# Substitutions in a nanobody against a response regulator receiver protein

The site on this response regulator receiver protein, from the Parcubacteria group, mixes exposed glutamates with small hydrophobic patches and a few basic residues. A binder must cover the nonpolar surface while giving polar partners to the charges it shields from water. All structures and binding outcomes here are computed predictions, not measurements.

Target sequence: MMKKILIVEDEQSLLKLLELNFKSSGYEVFKAINGEEAFAVAMREQPNLILLDILLPGESGINVLERLKKNEKTKAIPVVMLTNFNEPERIEQARKKGAVDYLVKSSNDPSTVLEKVKKYLEEE

Starting nanobody sequence: EVQLLESGGGEVQPGGSLRLSCAASGFTVSDAIMSWYRQAPGKQREWVSVIYDNGETNYAESVKGRFTISRDNAKNTLYLQMSSLRAEDTAVYYCVRLEVVREGRSSTIEYYWGQGTLVTVKP

In silico complex, binder last:
Amino acid sequence: MMKKILIVEDEQSLLKLLELNFKSSGYEVFKAINGEEAFAVAMREQPNLILLDILLPGESGINVLERLKKNEKTKAIPVVMLTNFNEPERIEQARKKGAVDYLVKSSNDPSTVLEKVKKYLEEE
Amino acid sequence: EVQLLESGGGEVQPGGSLRLSCAASGFTVSDAIMSWYRQAPGKQREWVSVIYDNGETNYAESVKGRFTISRDNAKNTLYLQMSSLRAEDTAVYYCVRLEVVREGRSSTIEYYWGQGTLVTVKP
Repeated sequence: MMKKILIVEDEQSLLKLLELNFKSSGYEVFKAINGEEAFAVAMREQPNLILLDILLPGESGINVLERLKKNEKTKAIPVVMLTNFNEPERIEQARKKGAVDYLVKSSNDPSTVLEKVKKYLEEE
Repeated sequence: EVQLLESGGGEVQPGGSLRLSCAASGFTVSDAIMSWYRQAPGKQREWVSVIYDNGETNYAESVKGRFTISRDNAKNTLYLQMSSLRAEDTAVYYCVRLEVVREGRSSTIEYYWGQGTLVTVKP
């Protein structure tokens, strides 16, 4: 059974690079550019992992994380933050709200992101 | 064919209320993800509210506590109840359907837009 990843990112070139990397490794890839789309896709497709940026148009990614973790159909889905923010208080806030990991974009190119999150996709 | 027809816009005093309606055809509102967007003069379109097919709702911070999204499945109609209206709520309001479209090993989001209804809150 092919594992599903949802990538929530409004920057199109990065979104495309992440998509290509995950697809080439055999994953189904779903995309969203804001919180409305992220929640819609998470509910419909039930991904095995969500990569979530904090900086999104409209609702912030931290608020999206909170909503995902409060909803019975999505709260079990692991969420990894992938964002440019690296402040310790933001990392701790994300952890407290239920993120399983936090990756800083400047330190993690798309192939590195894939390697670091594989463990959340290969569970089971 | 998907069609979305908004109505209920008009002029209102500050603090007043309006209810917007969106008659939908070509699909079933209760099976869809439905949203309201608005565009004030000279500004970008912005999200206002959403109701998901499971009935859950969400609102932009600027309208929380003042606006309520709802639907009437028997009439296949989406509503936006607006109260405590302010000058900054003046905009063209759009009924929107979002569809998650599967494309092989990925998906896209398709947006279907109504033509809009004007809400003017008098100064």

Numbering is sequential along each chain and follows no antibody scheme. Every substitution is made in the binder, on the running best, which is initially the starting design.

1. Arg102 to Trp likely disfavors complex formation strongly. This CDR3 arginine forms salt bridges with target Glu28 and Glu45 and lies against Phe30. The variant has no reliable modelled placement, plausibly because a neutral indole cannot balance either carboxylate.

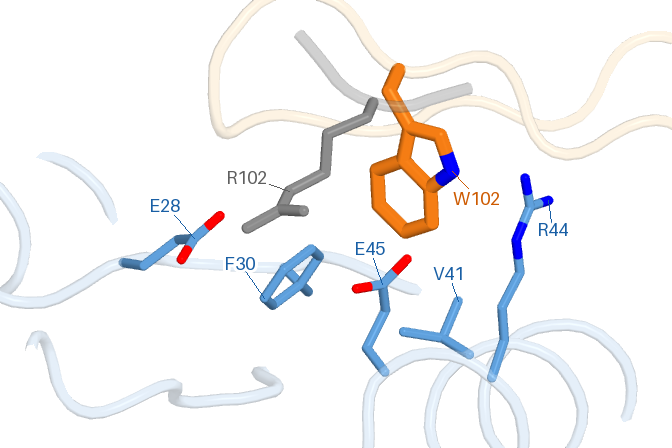
Arg102 to Trp near target Glu28, Phe30 and Glu45, with the old side chain gray, the new one orange and target residues blue. Dashes in these pictures mark polar contacts in a single prediction; the description keeps to bonds found in a majority of the models.

2. The variant with Val100 to Gln, Ser107 to Ile and Ile109 to Lys should bind far less tightly than the running best. The original CDR3 residues rest, respectively, on target Ala40, Val41 and Arg44, on Phe30, and on Glu37. No dependable complex emerges, and the three effects cannot be separated.

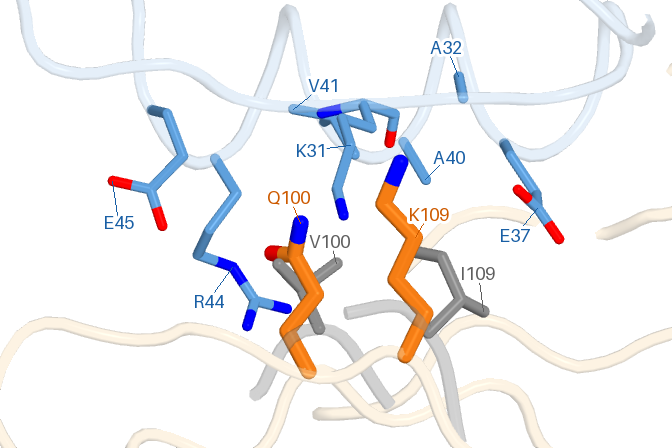
Ile109 to Lys and Val100 to Gln, overlaid on the earlier pose near target Glu37, Ala40, Val41 and Arg44.

3. After Ile33 to Glu, Val100 to Asn and Ser106 to Arg, predicted binding deteriorates sharply. Binder Ile33, in CDR1, and Val100 both cover target Ala40, whereas binder Ser106 only grazes the surface. The new contacts are uncertain, but two polar replacements may suit that nonpolar patch poorly.

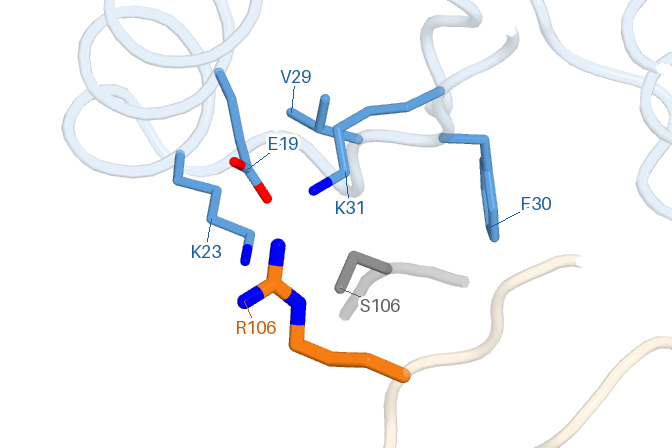
Ser106 to Arg, overlaid on the earlier pose near target Glu19, Lys23 and Val29.

4. With Val100 to Ile, the predicted interaction is reinforced. The side chain keeps target Val41 and Arg44 and exchanges Ala40 for Phe30, while the backbone of binder Asp31 gains a hydrogen bond to target Arg44. The extra carbon probably fills the patch better while preserving β-branching. This variant becomes the running best.

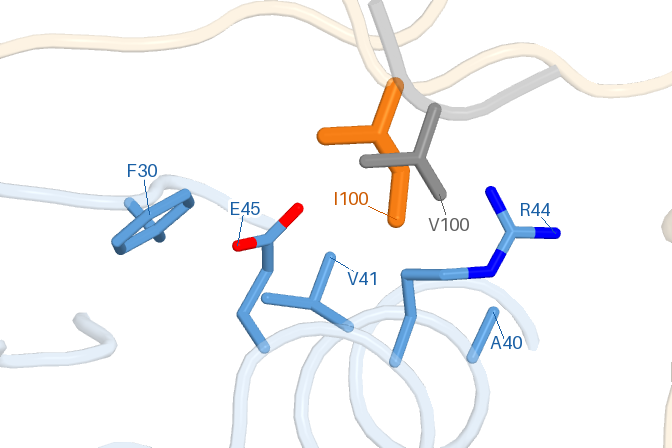
Val100 to Ile among target Phe30, Ala40, Val41 and Arg44.

5. Against the running best, the combination of Asn54 to Asp, Ile109 to Val and Tyr111 to Lys likely wins on binding. In CDR3, Lys111 makes a salt bridge to target Glu37 where tyrosine made a hydrogen bond, and binder Val109 still touches that glutamate. In CDR2, position 54 loosens its contact with target Met43. Charge pairing may help, although this variant does not isolate it. All three substitutions are carried forward.

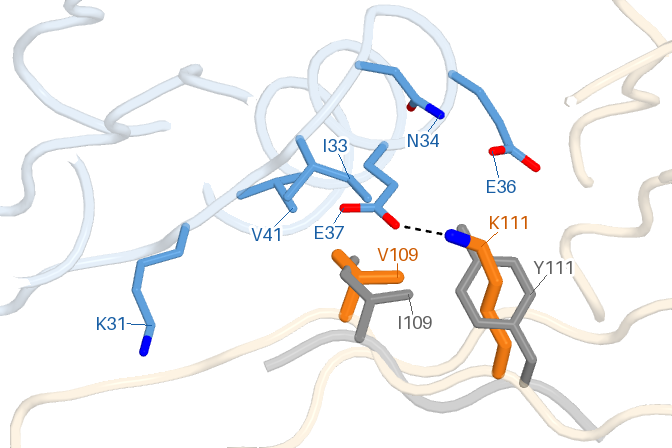
Ile109 to Val and Tyr111 to Lys near target Asn34, Glu36 and Glu37.

6. Together, Asp53 to Thr, Asp54 to Asn and Thr108 to Glu likely disfavor complex formation. CDR2 position 53 loses its salt bridge to target Arg44, position 54 stays marginal, and binder Glu108 gains a bridge to target Lys31. Binder Asp31 and Ile33 also release Arg44, suggesting that the new pair cannot repay the losses around this arginine.

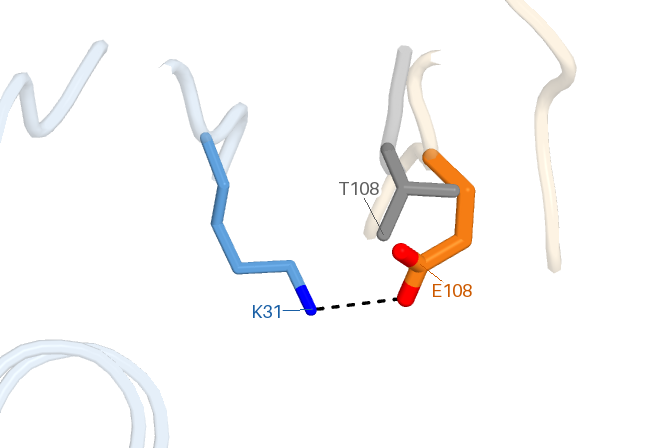
Thr108 to Glu beside target Lys31.

7. The Ser35 to His variant should bind less tightly than the running best. The CDR1 serine hydrogen-bonds to target Glu36, which histidine scarcely contacts. Binder framework residues Tyr37 and Trp47 also lose contacts, so the ring probably fits poorly where a small hydroxyl serves.

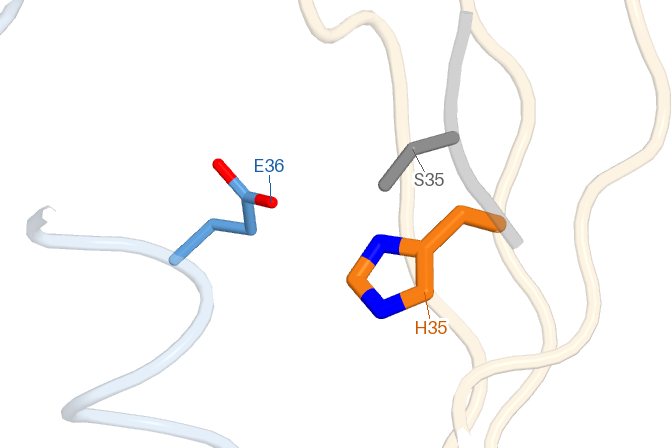
Ser35 to His beside target Glu36.

8. Modelled binding deteriorates after Asn58 to Gln. The CDR2 asparagine hydrogen-bonds to target Glu59 and leans on Arg67; glutamine instead bonds to Arg67 and touches Phe39. Binder Ile33 also leaves target Ala40, so the longer amide may shift the surrounding fit.

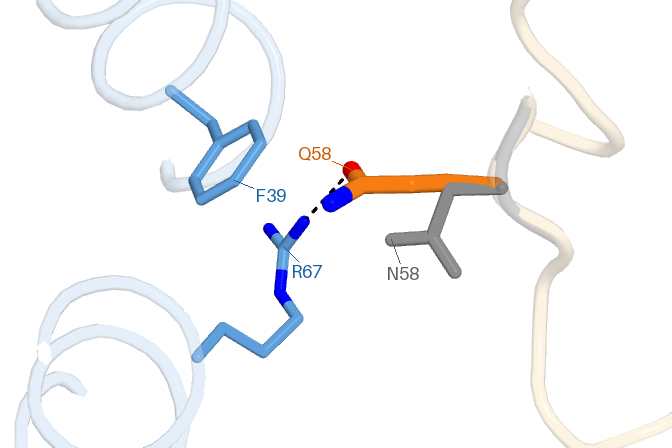
Asn58 to Gln near target Phe39 and Arg67, with the old binder overlaid on the new pose.

9. Ser107 to Ala is expected to undermine the interaction. Both residues make backbone hydrogen bonds with target Val29 and Lys31 and sit against Phe30, so their direct contacts do not explain the result. The hydroxyl may help shape CDR3, since binder Arg105 loses its bond to the backbone of target Tyr27.

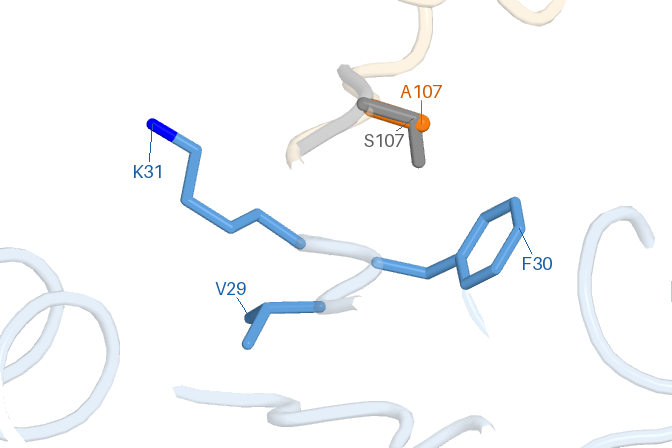
Ser107 to Ala beside target Val29, Phe30 and Lys31.

10. Against the running best, the combination of Ser35 to Ile, Ser107 to Leu and Val109 to Arg likely loses heavily on binding. The original residues meet target Glu36, the strand around Phe30, and Glu37, respectively. The variant cannot be placed reliably; a lost hydrogen bond and crowding are both possible causes.

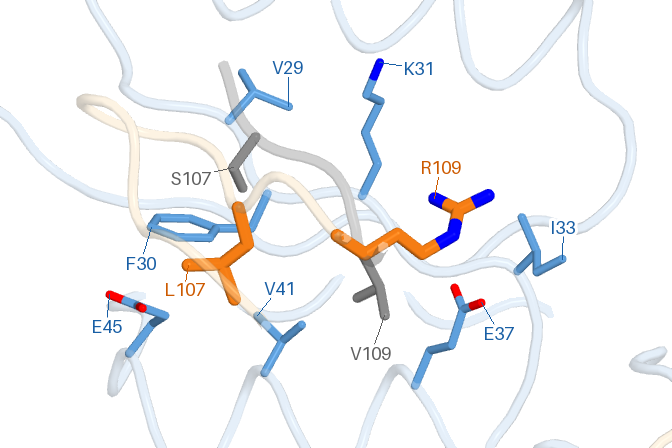
Val109 to Arg and Ser107 to Leu, overlaid on the earlier pose near target Phe30, Lys31 and Glu37.

11. Ser35 to Asn, Leu98 to His and Ile100 to Leu together likely disfavor complex formation strongly. In the running best, the first two positions contact target Glu36, and the third rests on Val41, Arg44 and Glu45. No clear arrangement is predicted for the variant, perhaps because all three side chains change shape against one helix.

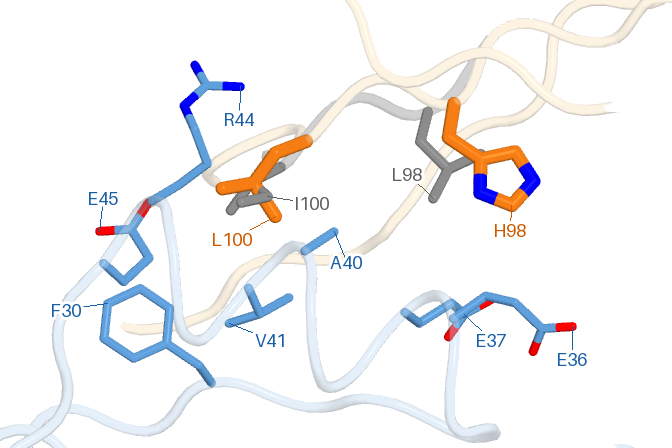
Ile100 to Leu and Leu98 to His near target Glu36, Val41 and Arg44.

12. The variant with Ser35 to Arg, Arg102 to Leu and Ser107 to Arg should bind far less tightly than the running best. Leucine cannot keep the salt bridges to target Glu28 and Glu45, and long arginines replace small residues beside target Glu36 and Phe30. Any of these could explain why no convincing complex is modelled.

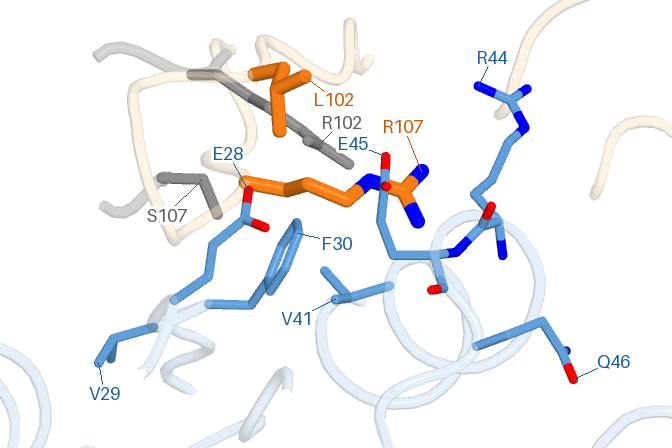
Ser107 to Arg and Arg102 to Leu, overlaid on the earlier pose near target Glu28, Phe30 and Glu45.

13. After Asp54 to Leu, Ile100 to Arg and Ser107 to Trp, computed binding deteriorates greatly. Binder Asp54 only brushes target Met43, so the other changes seem likelier causes: arginine may repel target Arg44, and tryptophan may crowd Phe30. The variant's geometry is too uncertain to confirm either.

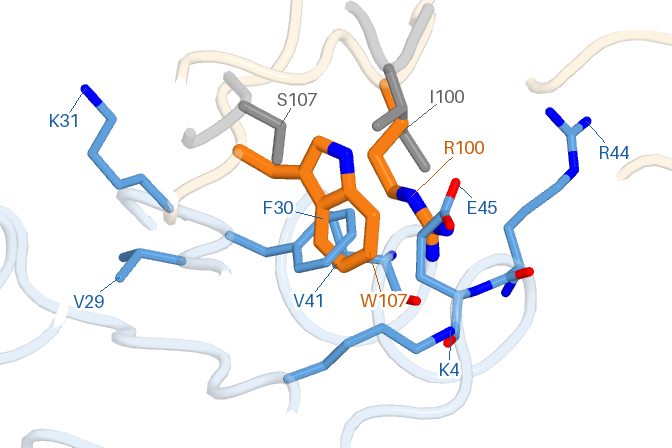
Ile100 to Arg and Ser107 to Trp, overlaid on the earlier pose near target Phe30, Val41 and Arg44.

14. Due to Ser107 to Met, the predicted interaction is severely undermined. This change alone leaves the binder without a credible placement. Serine's backbone pairs with target Val29 and Lys31, which probably leaves little room for a long side chain against Phe30.

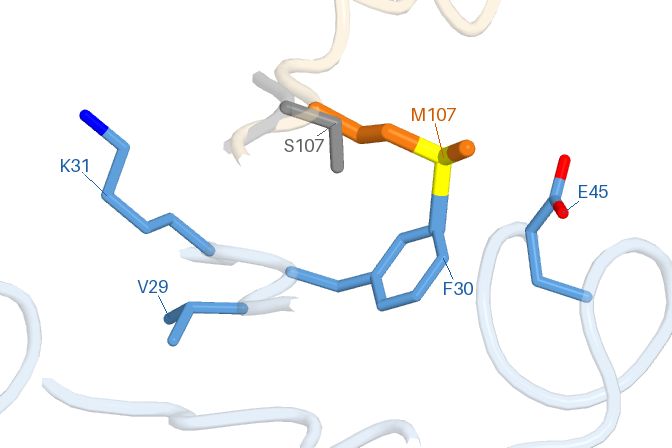
Ser107 to Met near target Val29, Phe30, Lys31 and Glu45.

15. Against the running best, the combination of Ser35 to Val, Tyr52 to Phe and Ser106 to Asn likely loses by a wide margin. The original residues hydrogen-bond to the side chain of target Glu36, its backbone, and Glu19, respectively. All three hydroxyls disappear, which may be why no well-defined complex results.

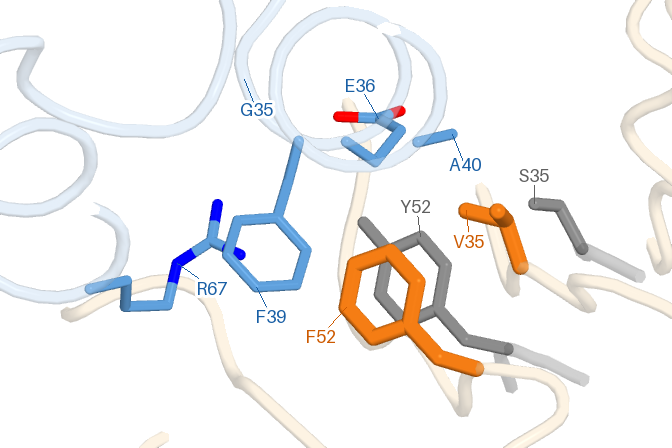
Tyr52 to Phe and Ser35 to Val near target Glu36, Phe39 and Ala40.

16. Ile33 to Tyr, Arg102 to Ala and Arg105 to Gln together likely disfavor complex formation greatly. Binder Tyr33 still covers target Ala40 and Arg44, and binder Gln105 keeps the bonds to the target backbone. Alanine, however, loses target Glu28, Glu45 and Phe30. That loss is the likeliest cause, consistent with variant 1, though it is not isolated here.

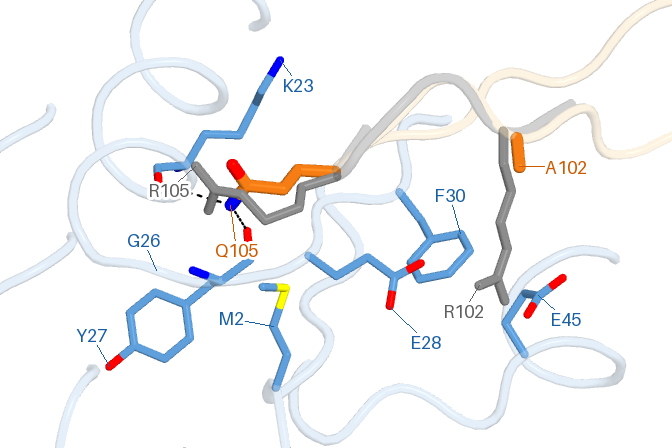
Arg105 to Gln and Arg102 to Ala near target Lys23, Tyr27, Glu28, Phe30 and Glu45.

17. The Lys111 to Tyr variant should bind less tightly than the running best. The salt bridge to target Glu37 reverts to a hydrogen bond with packing, and binder Tyr37 and Trp47 lose some contact with target Glu36. This single reversal suggests that lysine contributes to the gain in variant 5.

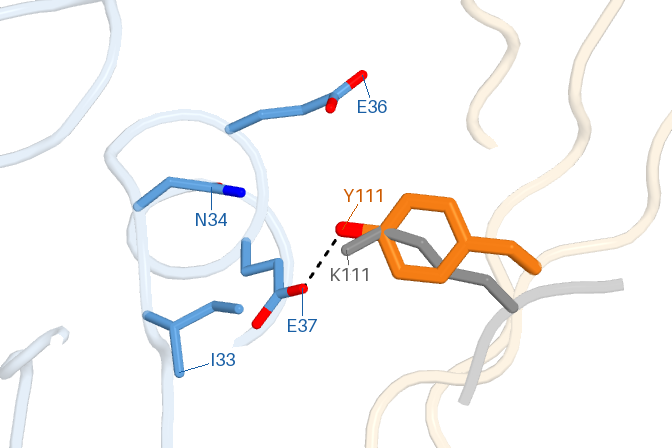
Lys111 to Tyr near target Asn34, Glu36 and Glu37.

18. Predicted binding deteriorates steeply after Ile33 to Gln, Asn58 to Trp and Leu98 to His. Polar groups replace aliphatic contacts with target Ala40, Arg44 and Glu36, and a bulky ring replaces the amide bonded to target Glu59. With no trustworthy structure for the variant, their separate roles remain unknown.

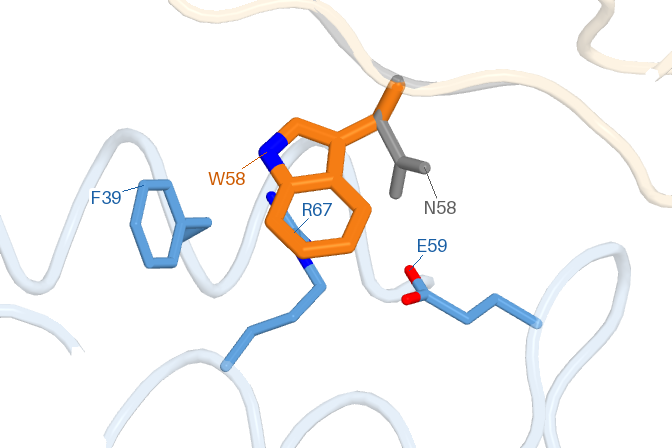
Asn58 to Trp, overlaid on the earlier pose near target Phe39, Glu59 and Arg67.

The best design overall is variant 5, carrying Asn54 to Asp, Val100 to Ile, Ile109 to Val and Tyr111 to Lys. It is predicted to bind far better than the start, with moderate confidence in the modelled interface.

Final sequence: EVQLLESGGGEVQPGGSLRLSCAASGFTVSDAIMSWYRQAPGKQREWVSVIYDDGETNYAESVKGRFTISRDNAKNTLYLQMSSLRAEDTAVYYCVRLEIVREGRSSTVEKYWGQGTLVTVKP

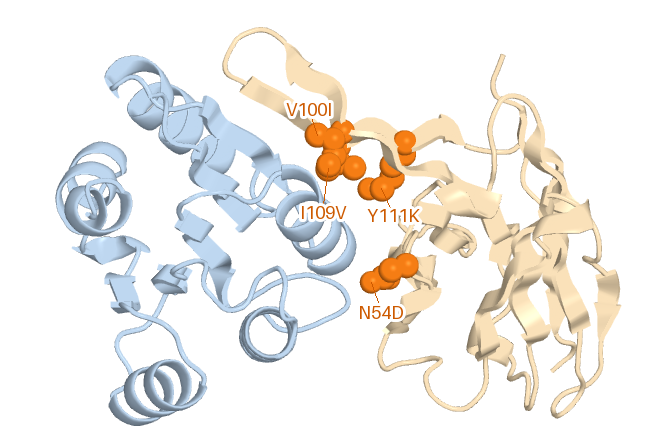
The final complex, with the target pale blue, the binder pale orange and side chains that differ from the start as orange spheres.

The predictions favor a binder that pairs specific charges: Arg102 with target Glu28 and Glu45, Lys111 with target Glu37, and probably Asp53 with target Arg44. They prefer isoleucine to valine at binder position 100, over target Val41. They also favor small polar residues at three binder positions: Ser35 for target Glu36, Asn58 for target Glu59, and Ser107 where CDR3 pairs with the target strand. Binder Ile33, Tyr52 and Leu98 appear worth keeping against the helix, although they change only in combinations. The predictions argue against bulk at positions 35 and 107, a longer amide at 58, loss of positive charge at 102 or 111 and, less directly, polar side chains at 100.